User: The target here is an RNA polymerase II subunit A small phosphatase-like protein from Sphingobacterium, and the sequence may be only one domain of it. The binder is a nanobody.

Target sequence: METLIVLDLDKTLLYAVQNKLERDEDFKMGSYFIYKRPYLDHFLTLLARDFKLAIWSSADDVYVKQLVERIKPAHITFEFVWGRSRTTKKRKSVTDDYYFVKRLSKIKQKGFKLERTLIIDDTAEKSMLNYGNAVQVAEFTGDPVDDELLQLSNYLQTLKDAENVRIIEKRFWRNG

Starting nanobody: EVQLVESGGGLVQAGGSLRLSCVASGITLGDRVIAWYRQPPGNERDWVATINPFSTLYADSVKGRFTVSRDNAKNTLYLQMNSLEPEDTATYYCWDNRSRIWGQGTLVTVSS

Modelled complex:
Amino acid sequence: METLIVLDLDKTLLYAVQNKLERDEDFKMGSYFIYKRPYLDHFLTLLARDFKLAIWSSADDVYVKQLVERIKPAHITFEFVWGRSRTTKKRKSVTDDYYFVKRLSKIKQKGFKLERTLIIDDTAEKSMLNYGNAVQVAEFTGDPVDDELLQLSNYLQTLKDAENVRIIEKRFWRNG
Amino acid sequence: EVQLVESGGGLVQAGGSLRLSCVASGITLGDRVIAWYRQPPGNERDWVATINPFSTLYADSVKGRFTVSRDNAKNTLYLQMNSLEPEDTATYYCWDNRSRIWGQGTLVTVSS
């Protein structure tokens, strides 16, 4: 059984901003300038050979679908493409603000084993909620020399045959 | 040890062209993220262009005028600079992302 990799979008695979950086965007979507993280196409193509891939973002469902259509290489198929409707809304008790949680039970209900599921996200708080399954990546904000996805693809290859990813230490993957 | 050595700088009149070279030793450039930066006199270092195995990226200020390329057989990165303007006057550096090593730089002066 192939391991499932569930990928966040903003600041993980791309950077979407309303003010253009001092370089050309990869494409525009509405009022947003979209910058793909370096190595994105290579990363997705390489991982699709040994893994099942999925997208889960806390952004609006329609926006997520449209964004994925613009970045997906032609030969890649995602197991699912989920947006905000698949997250759980939680209230911050101090500020009355809301945040959106990605609950692993939704993945399990889709028929995937959590022992063979990796969640890739740039946010430390989100990664702590899914500790046994999470791989935290550096936040991408348009740095043209970023190579995080290349390093991540090399690391994820070391996990492709693991029977239970939840028992493997993944917090310090960049250190070796 | 990793070393990057820039060359090809000099004095050129506005509208002219110049080609810079960055020769690498201790690394193989072909699979690296390598970038050109420039530092105008009295200013901070600015990003100019980046090359990786799959793509090239350019700052708005140089796009259409500068071209970065790589010769893997010579382990050398090039920056072709056309239609030079006085604002392009700077010391130009190459930089290897993985080793975080800078070259010593090569000065380009564009006279009006």
């Amino acid at each position: 059984m192939e391991t499932l990799i569930v990928l966040d979008l903003d600041k993980t695979l791309l950077y979407a901003v309303q003010n253009k950086l001092e370089r050309d965007e990869d494409f525009k979507m509405g009022s947003y300038f979209i910058y793909k993280r370096p190595y994105l196409d290579h990363f997705l193509t390489l991982l699709a050979r040994d893994f099942k891939l999925a997208i889960w973002s806390s952004a609006d469902d329609v926006y997520v679908k449209q964004l994925v259509e613009r970045i997906k290489p032609a030969h890649i198929t995602f197991e699912f493409v989920w947006g905000r409707s698949r997250t759980t809304k939680k209230r911050k008790s101090v500020t009355d603000d809301y945040y959106f949680v990605k609950r692993l039970s939704k993945i399990k209900q889709k028929g995937f084993k959590l022992e063979r599921t990796l969640i890739i996200d740039d946010t430390a708080e989100k990664s702590m909620l899914n500790y046994g399954n999470a791989v935290q990546v550096a936040e991408f904000t348009g740095d043209p020399v970023d190579d995080e996805l290349l390093q991540l693809s090399n690391y994820l290859q070391t996990l492709k045959d693991a029977e239970n990813v939840r028992i493997i230490e993944k917090r310090f993957w960049r250190n070796g | 040890e990793v070393q990057l050595v820039e060359s090809g700088g000099g004095l050129v009149q506005a509208g002219g062209s110049l080609r810079l070279s960055c020769v690498a030793s201790g690394i193989t450039l072909g699979d690296r993220v390598i970038a050109w930066y420039r530092q105008p006199p009295g200013n901070e270092r600015d990003w100019v262009a980046t090359i990786n195995p799959f793509s090239t990226l350019y700052a708005d200020s140089v796009k259409g005028r500068f071209t970065v390329s790589r010769d893997n057989a010579k382990n050398t990165l090039y920056l072709q600079m056309n239609s030079l303007e006085p604002e392009d006057t700077a010391t130009y550096y190459c930089w290897d992302n993985r080793s975080r090593i800078w070259g010593q730089g090569t000065l380009v002066t564009v006279s009006s």

Where does the nanobody sit?

Advisor: It covers a patch built mostly from target loops. On one side are charged residues, Lys20, Glu22, Arg23 and Asp24. Beside them lies a less polar stretch with Tyr39, Pro144 and Val145, flanked by His42 and Asp147 on helices. The nanobody's CDR2 supplies much of the contact, with CDR1, CDR3 and a few framework residues around it. Both chains are numbered sequentially, so the nanobody positions don't follow an antibody scheme. Every structure and every verdict here is a computed prediction, with no laboratory binding measurement behind it.

User: Then the starting nanobody is the incumbent. The first candidate carries two edits: alanine 35 to serine in CDR1, and phenylalanine 54 to isoleucine in CDR2. What do the old residues do?

Advisor: Ala35 only grazes the target's Val145, while Phe54 packs against target Tyr39 and His42. The predicted effect of the pair is strongly negative, so the incumbent stays. The model doesn't settle on a reliable placement, so there are no new contacts to read. Losing the aromatic ring at 54 may contribute, but the two edits aren't separated.

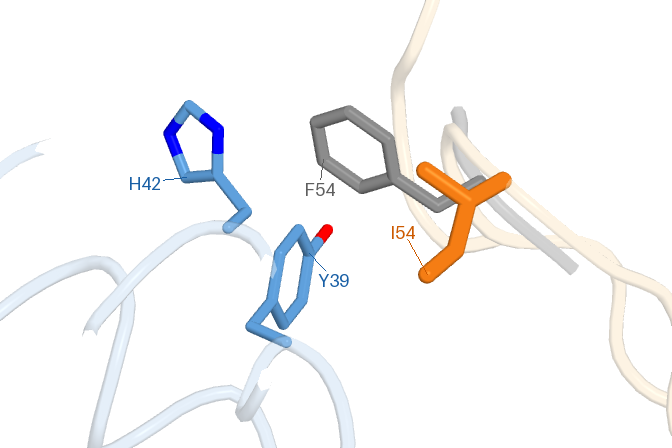
Close-up of phenylalanine 54 to isoleucine laid onto the earlier pose, old side chain gray, new one orange, and target residues Tyr39 and His42 blue. In every panel, a dashed line is a polar contact in that particular model; a bond that most other predictions lack is treated as absent in the text.

User: Next, arginine 32 to lysine in CDR1 with threonine 50 to aspartate in CDR2. Arg32 is at the edge of target Tyr39, and Thr50 packs on target Pro144 and Val145. Does a negative charge work there?

Advisor: The pair is predicted to be severely damaging, and the incumbent is unchanged. Again the modelled placement is too uncertain to give contacts. Arginine to lysine keeps the positive charge, whereas aspartate puts a charge where Thr50 met proline and valine, which is a plausible but unproven cause.

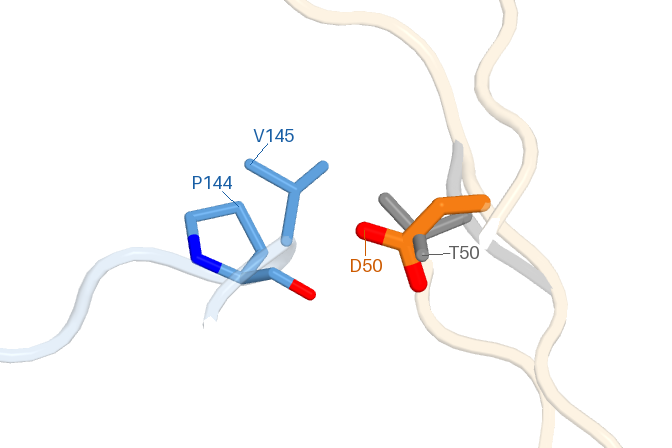
Close-up of threonine 50 to aspartate laid onto the earlier pose, with target residues Pro144 and Val145.

User: The next candidate changes proline 53 to lysine in CDR2 and asparagine 97 to phenylalanine in CDR3.

Advisor: Pro53 packs on target Tyr39. Asn97 does more: it packs on target Val145, and its side chain hydrogen-bonds to that residue's backbone and to Asp147. Together the edits are predicted to be highly damaging, and neither is kept. No dependable pose emerges. Phenylalanine is much bulkier than asparagine, so crowding at 97 is one possible reason, though lysine 53 could equally be at fault.

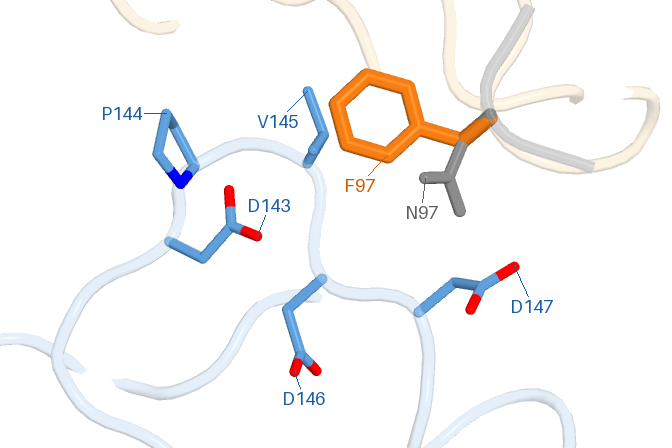
Close-up of asparagine 97 to phenylalanine laid onto the earlier pose, with target residues Asp143, Pro144, Val145, Asp146 and Asp147.

User: What about two CDR1 edits, arginine 32 to threonine and isoleucine 34 to valine? Arg32 has only a marginal contact with target Tyr39, and Ile34 has no steady contact at all.

Advisor: This pair is predicted to be advantageous, by a plain margin, and becomes the new incumbent. Thr32 still only brushes target Tyr39, and Val34 still has no steady partner. The direct contacts therefore don't explain the gain.

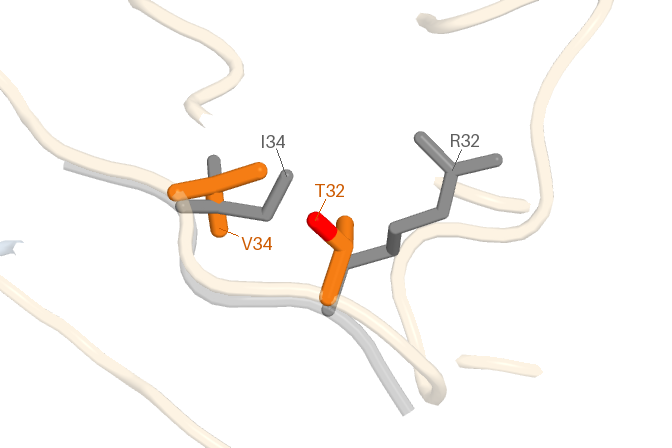
Close-up of arginine 32 to threonine and isoleucine 34 to valine, with no target residue near enough to be drawn.

User: From that incumbent, alanine 59 to asparagine in CDR2 and asparagine 97 to proline in CDR3. Doesn't proline throw away the hydrogen bonds to target Val145 and Asp147?

Advisor: It does, and Ala59 has little to lose, having only a slight contact with target Glu22. Even so, the predicted effect is positive, again plainly, and both edits are carried forward. Pro97 keeps its packing on target Val145, which suits a nonpolar side chain. Asn59 touches Glu22 as lightly as before. Elsewhere, the nanobody's Thr50 gains packing on target Pro144 and its Arg98 forms a salt bridge with target Asp147, while Val33 loses Tyr39. The hydrogen bonds of Asn97 seem dispensable, but the gain can't be assigned to one edit.

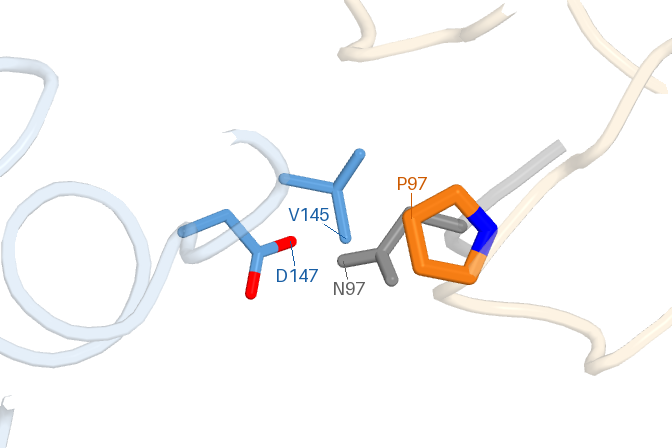
Close-up of asparagine 97 to proline, with target residues Val145 and Asp147.

User: Now two arginines: threonine 32 to arginine, restoring the starting residue in CDR1, and asparagine 59 to arginine in CDR2. The old residues touch target Tyr39 and Glu22 only weakly.

Advisor: The computed verdict is favorable, a plain improvement, and both arginines join the incumbent. Arg59 now forms a salt bridge with target Glu22, and this pairing of opposite charges is a likely contributor. Arg32 still does little at Tyr39. Nearby, the backbones of the nanobody's Asp31 and Val33 gain hydrogen bonds to target Tyr39, and Asp31 packs on target Leu150. Which edit brings those about is unclear.

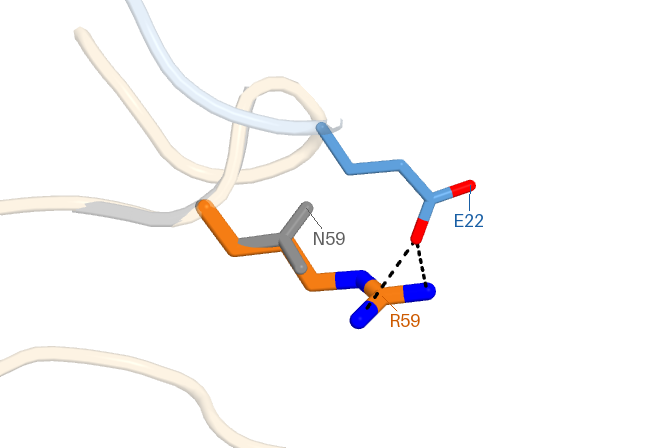
Close-up of asparagine 59 to arginine, with target residue Glu22.

User: Next, valine 33 to tyrosine in CDR1 and threonine 50 to valine in CDR2. Val33 now packs on target Val145 and Asp147 besides its backbone bond to Tyr39; Thr50 packs on target Pro144 and Val145.

Advisor: The predicted effect is strongly negative, and the incumbent holds. Val50 retains both of its contacts. Tyr33 moves to target Pro38 and Tyr39, with a side-chain hydrogen bond to the Tyr39 backbone, but gives up Val145 and Asp147. Asp31 loses its contacts with Tyr39 and Leu150, and Asn52 loses Tyr39. Tyrosine's greater size may be what disturbs this area, though valine 50 isn't cleared.

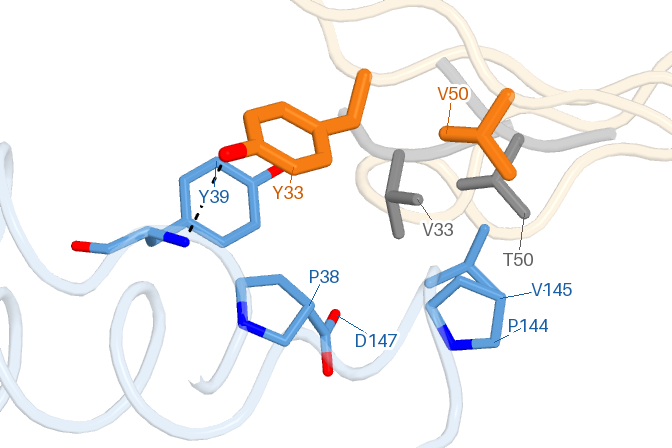
Close-up of valine 33 to tyrosine and threonine 50 to valine, with target residues Pro38, Tyr39, Pro144, Val145 and Asp147.

User: Would leucine do better than isoleucine at 54? This candidate has phenylalanine 54 to leucine in CDR2 and tryptophan 95 to leucine in CDR3.

Advisor: Phe54 packs on target Tyr39 and His42, and Trp95 lightly touches target Val145. The pair is predicted to be very damaging and is dropped. Leu54 reaches the same two residues, but Leu95 has no steady contact, and the backbone bonds from Asp31 and Val33 to Tyr39 disappear. Both edits remove an aromatic ring, which may weaken the fit, but the blame can't be divided.

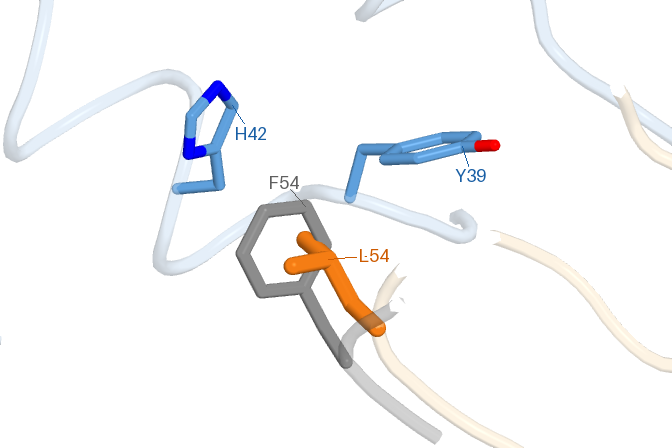
Close-up of phenylalanine 54 to leucine, with target residues Tyr39 and His42.

User: Then leucine 57 to lysine in CDR2 with proline 97 to lysine in CDR3. Leu57 packs on target Pro144 and Pro97 on target Val145. Could added charge find a partner?

Advisor: It finds one, yet the outcome is predicted to be far worse, and the incumbent remains. Lys57 forms a salt bridge with target Asp26 but also sits near Arg23, a like charge. Lys97 packs on target Val145 and Asp147, and Trp95 gains packing on Val145. Against that, the backbone bonds to Tyr39 are lost. Trading a nonpolar leucine for a charge beside Pro144 is a plausible cost, not an isolated one.

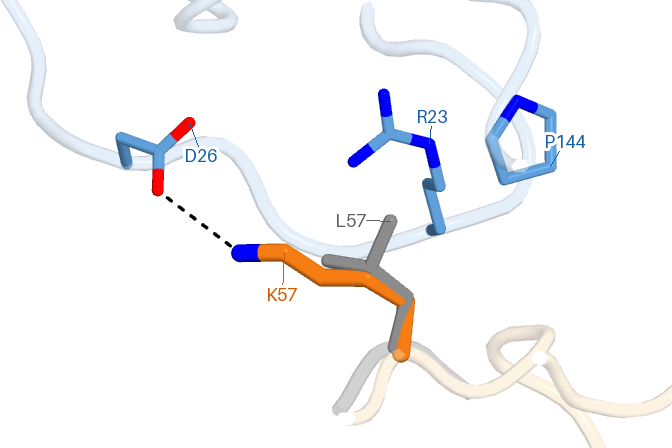
Close-up of leucine 57 to lysine, with target residues Arg23, Asp26 and Pro144.

User: How about asparagine 52 to isoleucine in CDR2 and proline 97 to alanine in CDR3? Asn52 packs on target Tyr39, Pro97 on target Val145.

Advisor: The effect is predicted to be heavily negative, so neither edit is retained. Ile52 packs on target Pro38 instead of Tyr39, and Ala97 touches Asp147 instead of Val145. There are gains: nanobody Tyr37 reaches Val145, Thr50 hydrogen-bonds to the Pro144 backbone, and Pro53 packs on Leu150. But the Asp31 and Val33 bonds to Tyr39 go. Alanine's smaller side chain may explain the lost Val145 contact; the overall drop belongs to the pair.

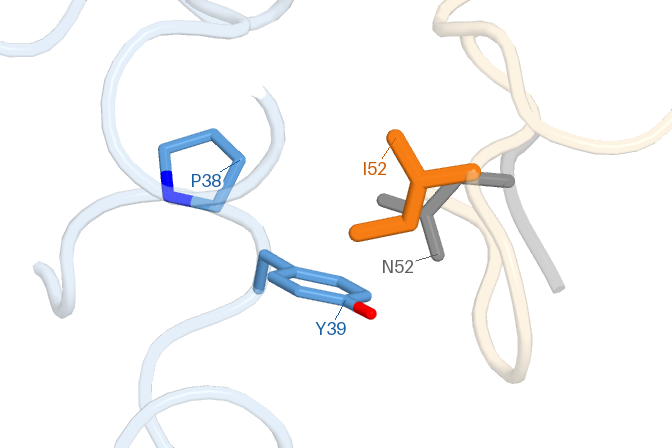
Close-up of asparagine 52 to isoleucine, with target residues Pro38 and Tyr39.

User: Two more in CDR2: proline 53 to glycine and leucine 57 to tyrosine. Pro53 now barely meets target Tyr39, while Leu57 packs on target Pro144.

Advisor: Predicted to be severely damaging; the incumbent stands. The model offers no trustworthy placement. Tyrosine is larger than leucine and may not fit beside Pro144, but glycine also makes the loop more flexible, so the cause remains open.

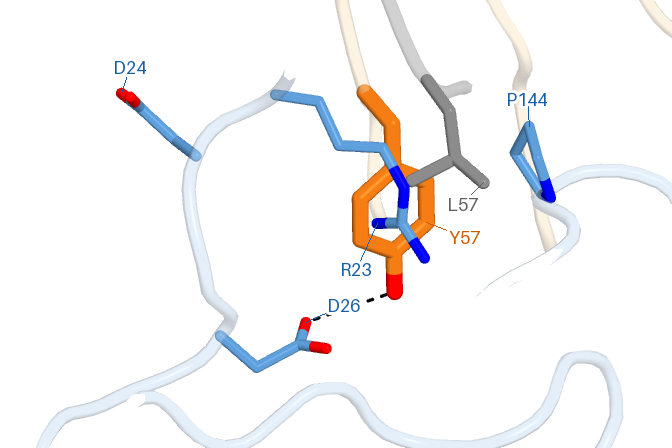
Close-up of leucine 57 to tyrosine, with target residues Arg23, Asp24, Asp26 and Pro144.

User: And phenylalanine 54 to lysine with leucine 57 to asparagine, both in CDR2?

Advisor: Phe54 holds target Tyr39 and His42, and Leu57 holds Pro144. Replacing both has a strongly negative predicted effect, and the incumbent is kept. The pose is unresolved. Two nonpolar side chains become polar or charged at once, a likely handicap on these surfaces, with no way to rank the two.

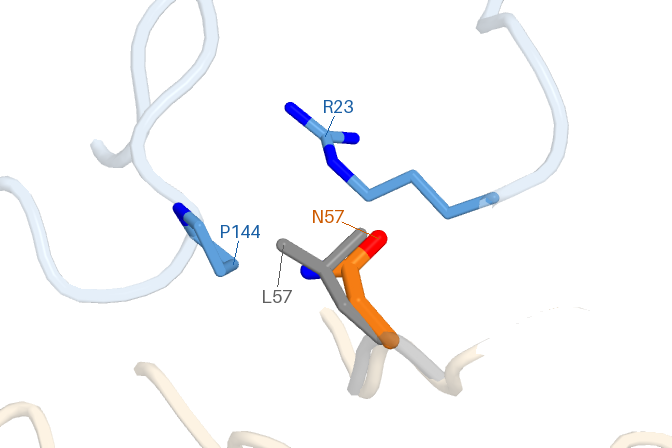
Close-up of leucine 57 to asparagine laid onto the earlier pose, with target residues Arg23 and Pro144.

User: Something gentler, then: asparagine 52 to serine and leucine 57 to methionine in CDR2. The old pair packs on target Tyr39 and Pro144 respectively.

Advisor: Gentle or not, it is predicted to be far less favorable than the incumbent, which stays. Ser52 still packs on Tyr39 and Met57 on Pro144, and Thr50 even gains a side-chain hydrogen bond to the Pro144 backbone. What vanishes is Asp31's contact with Tyr39 and Leu150. The contacts don't fully account for so large a drop.

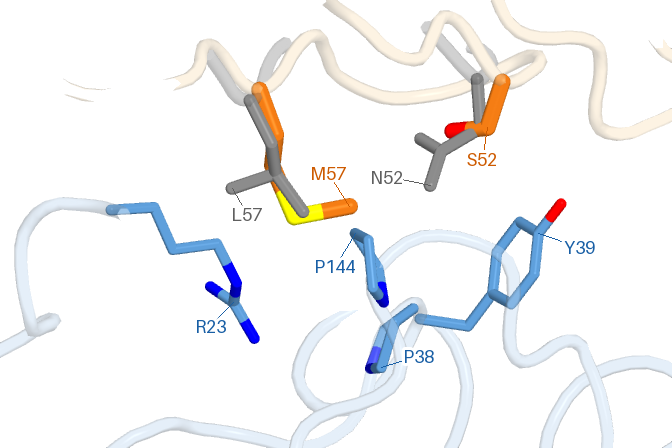
Close-up of asparagine 52 to serine and leucine 57 to methionine, with target residues Arg23, Pro38, Tyr39 and Pro144.

User: Does a smaller CDR1 edit help, valine 33 to threonine, alongside threonine 50 to glutamate in CDR2?

Advisor: Val33 packs on target Val145 and Asp147 and bonds to Tyr39 through its backbone; Thr50 packs on Pro144 and Val145. The pair is predicted to be highly damaging and isn't adopted. No reliable contacts can be read. Glutamate places a negative charge against a largely nonpolar surface, a reasonable suspect, while threonine 33 remains untested alone.

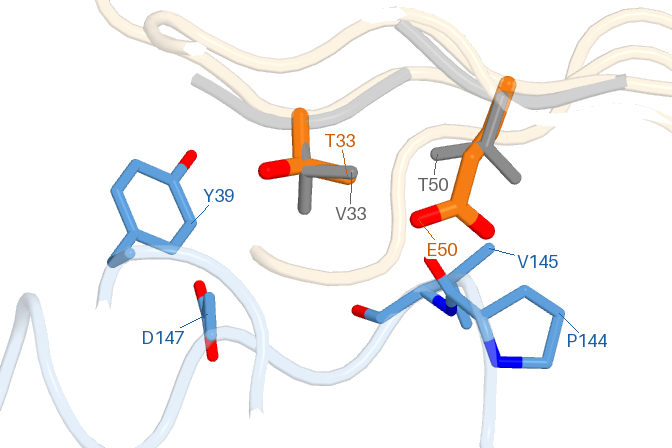
Close-up of valine 33 to threonine and threonine 50 to glutamate laid onto the earlier pose, with target residues Tyr39, Pro144, Val145 and Asp147.

User: If 54 favors an aromatic ring, try phenylalanine 54 to tryptophan, with leucine 57 to lysine again, both in CDR2. They start from target Tyr39 and His42, and from Pro144.

Advisor: The predicted effect is strongly negative here too, leaving the incumbent in place. The placement is uncertain. Tryptophan keeps aromaticity but is bulkier than phenylalanine, so size may matter at 54. Lysine 57 is also in a second poorly ranked pair, so the tryptophan can't be judged by itself.

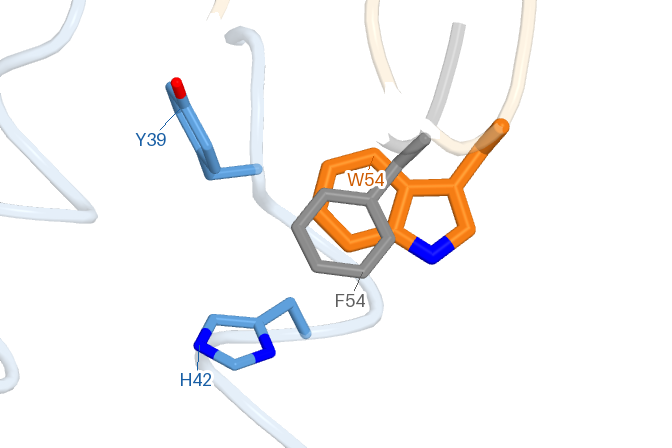
Close-up of phenylalanine 54 to tryptophan, with target residues Tyr39 and His42.

User: Then larger nonpolar groups in CDR2: asparagine 52 to methionine and proline 53 to phenylalanine. Asn52 packs on target Tyr39, and Pro53 scarcely reaches it.

Advisor: These are predicted to be severely damaging together, and the incumbent is untouched. The model gives no dependable pose. Both new side chains are bigger than the old ones, so crowding near Tyr39 is possible but not shown.

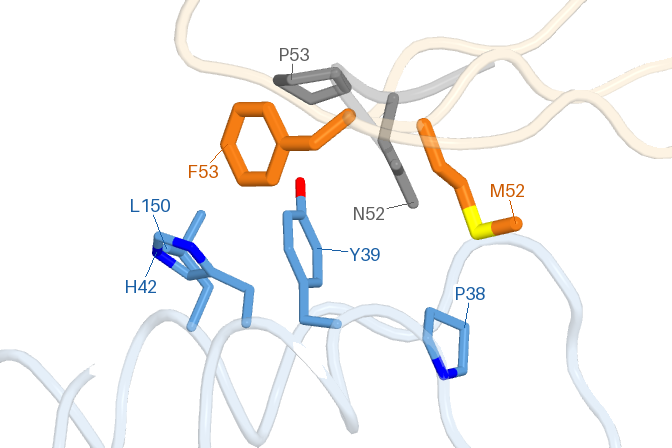
Close-up of asparagine 52 to methionine and proline 53 to phenylalanine, with target residues Pro38, Tyr39, His42 and Leu150.

User: And opposite charges, valine 33 to glutamate in CDR1 with asparagine 52 to lysine in CDR2?

Advisor: Val33 has its packing on target Val145 and Asp147 and its backbone bond to Tyr39; Asn52 packs on Tyr39. The candidate is predicted to be far worse, and the incumbent survives. Its pose is unresolved. Glutamate would bring a negative charge toward Val145 and the like-charged Asp147, a probable penalty, though lysine 52 may share it.

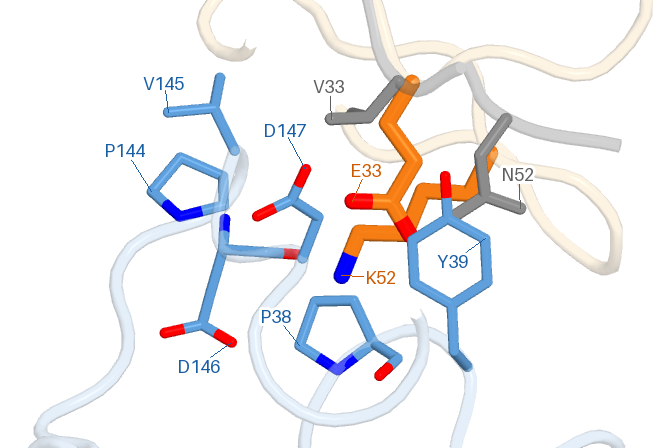
Close-up of valine 33 to glutamate and asparagine 52 to lysine laid onto the earlier pose, with target residues Pro38, Tyr39, Pro144, Val145, Asp146 and Asp147.

User: So which design finishes best?

Advisor: The one carrying arginine 59 and proline 97, with valine 34 and the original arginine 32. It is predicted to be far better than the starting nanobody, and its modelled interface is confident.

Final nanobody: EVQLVESGGGLVQAGGSLRLSCVASGITLGDRVVAWYRQPPGNERDWVATINPFSTLYRDSVKGRFTVSRDNAKNTLYLQMNSLEPEDTATYYCWDPRSRIWGQGTLVTVSS

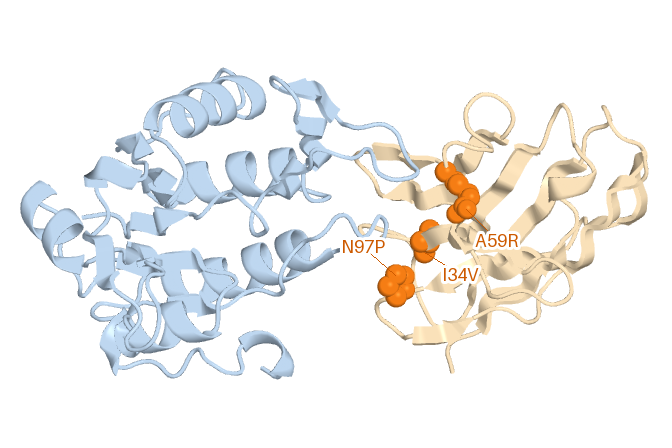
The whole final complex, target pale blue and nanobody pale orange, with the side chains that differ from the start (Val34, Arg59 and Pro97) as orange spheres.

User: What does this target want from a binder?

Advisor: The predictions favor a mostly nonpolar center with matched charges at the edge. In CDR2, keep Phe54 against target Tyr39 and His42, and Leu57 against Pro144; every replacement tried at either position belongs to a far worse pair. Keep Thr50 by Pro144 and Val145, and avoid acids there. Valine at 50 also fares badly in its pair, despite keeping the contacts. Asn52 and Pro53 near Tyr39 are best left alone, though none of their edits is tested singly.

In CDR1, a compact nonpolar Val33 is favored beside Val145 and Asp147. The backbone bonds from Asp31 and Val33 to Tyr39 are worth preserving, since several poorly ranked candidates lose one or both. Position 32 is less clear: threonine and arginine each appear in an improved pair. In CDR3, proline at 97 is favored for packing on Val145, while phenylalanine, lysine and alanine all sit in damaging pairs.

At the charged edge, Arg59 suits Glu22, Asp60 pairs with Lys20, and Lys63 pairs with Asp24; the last two are never varied. Framework Trp47, also unvaried, packs on Arg23 and Pro144. What to avoid is charge on the nonpolar center, added bulk around Tyr39, and the assumption that a retained contact guarantees a good prediction. Because edits come in pairs, these remain preferences, not proven rules.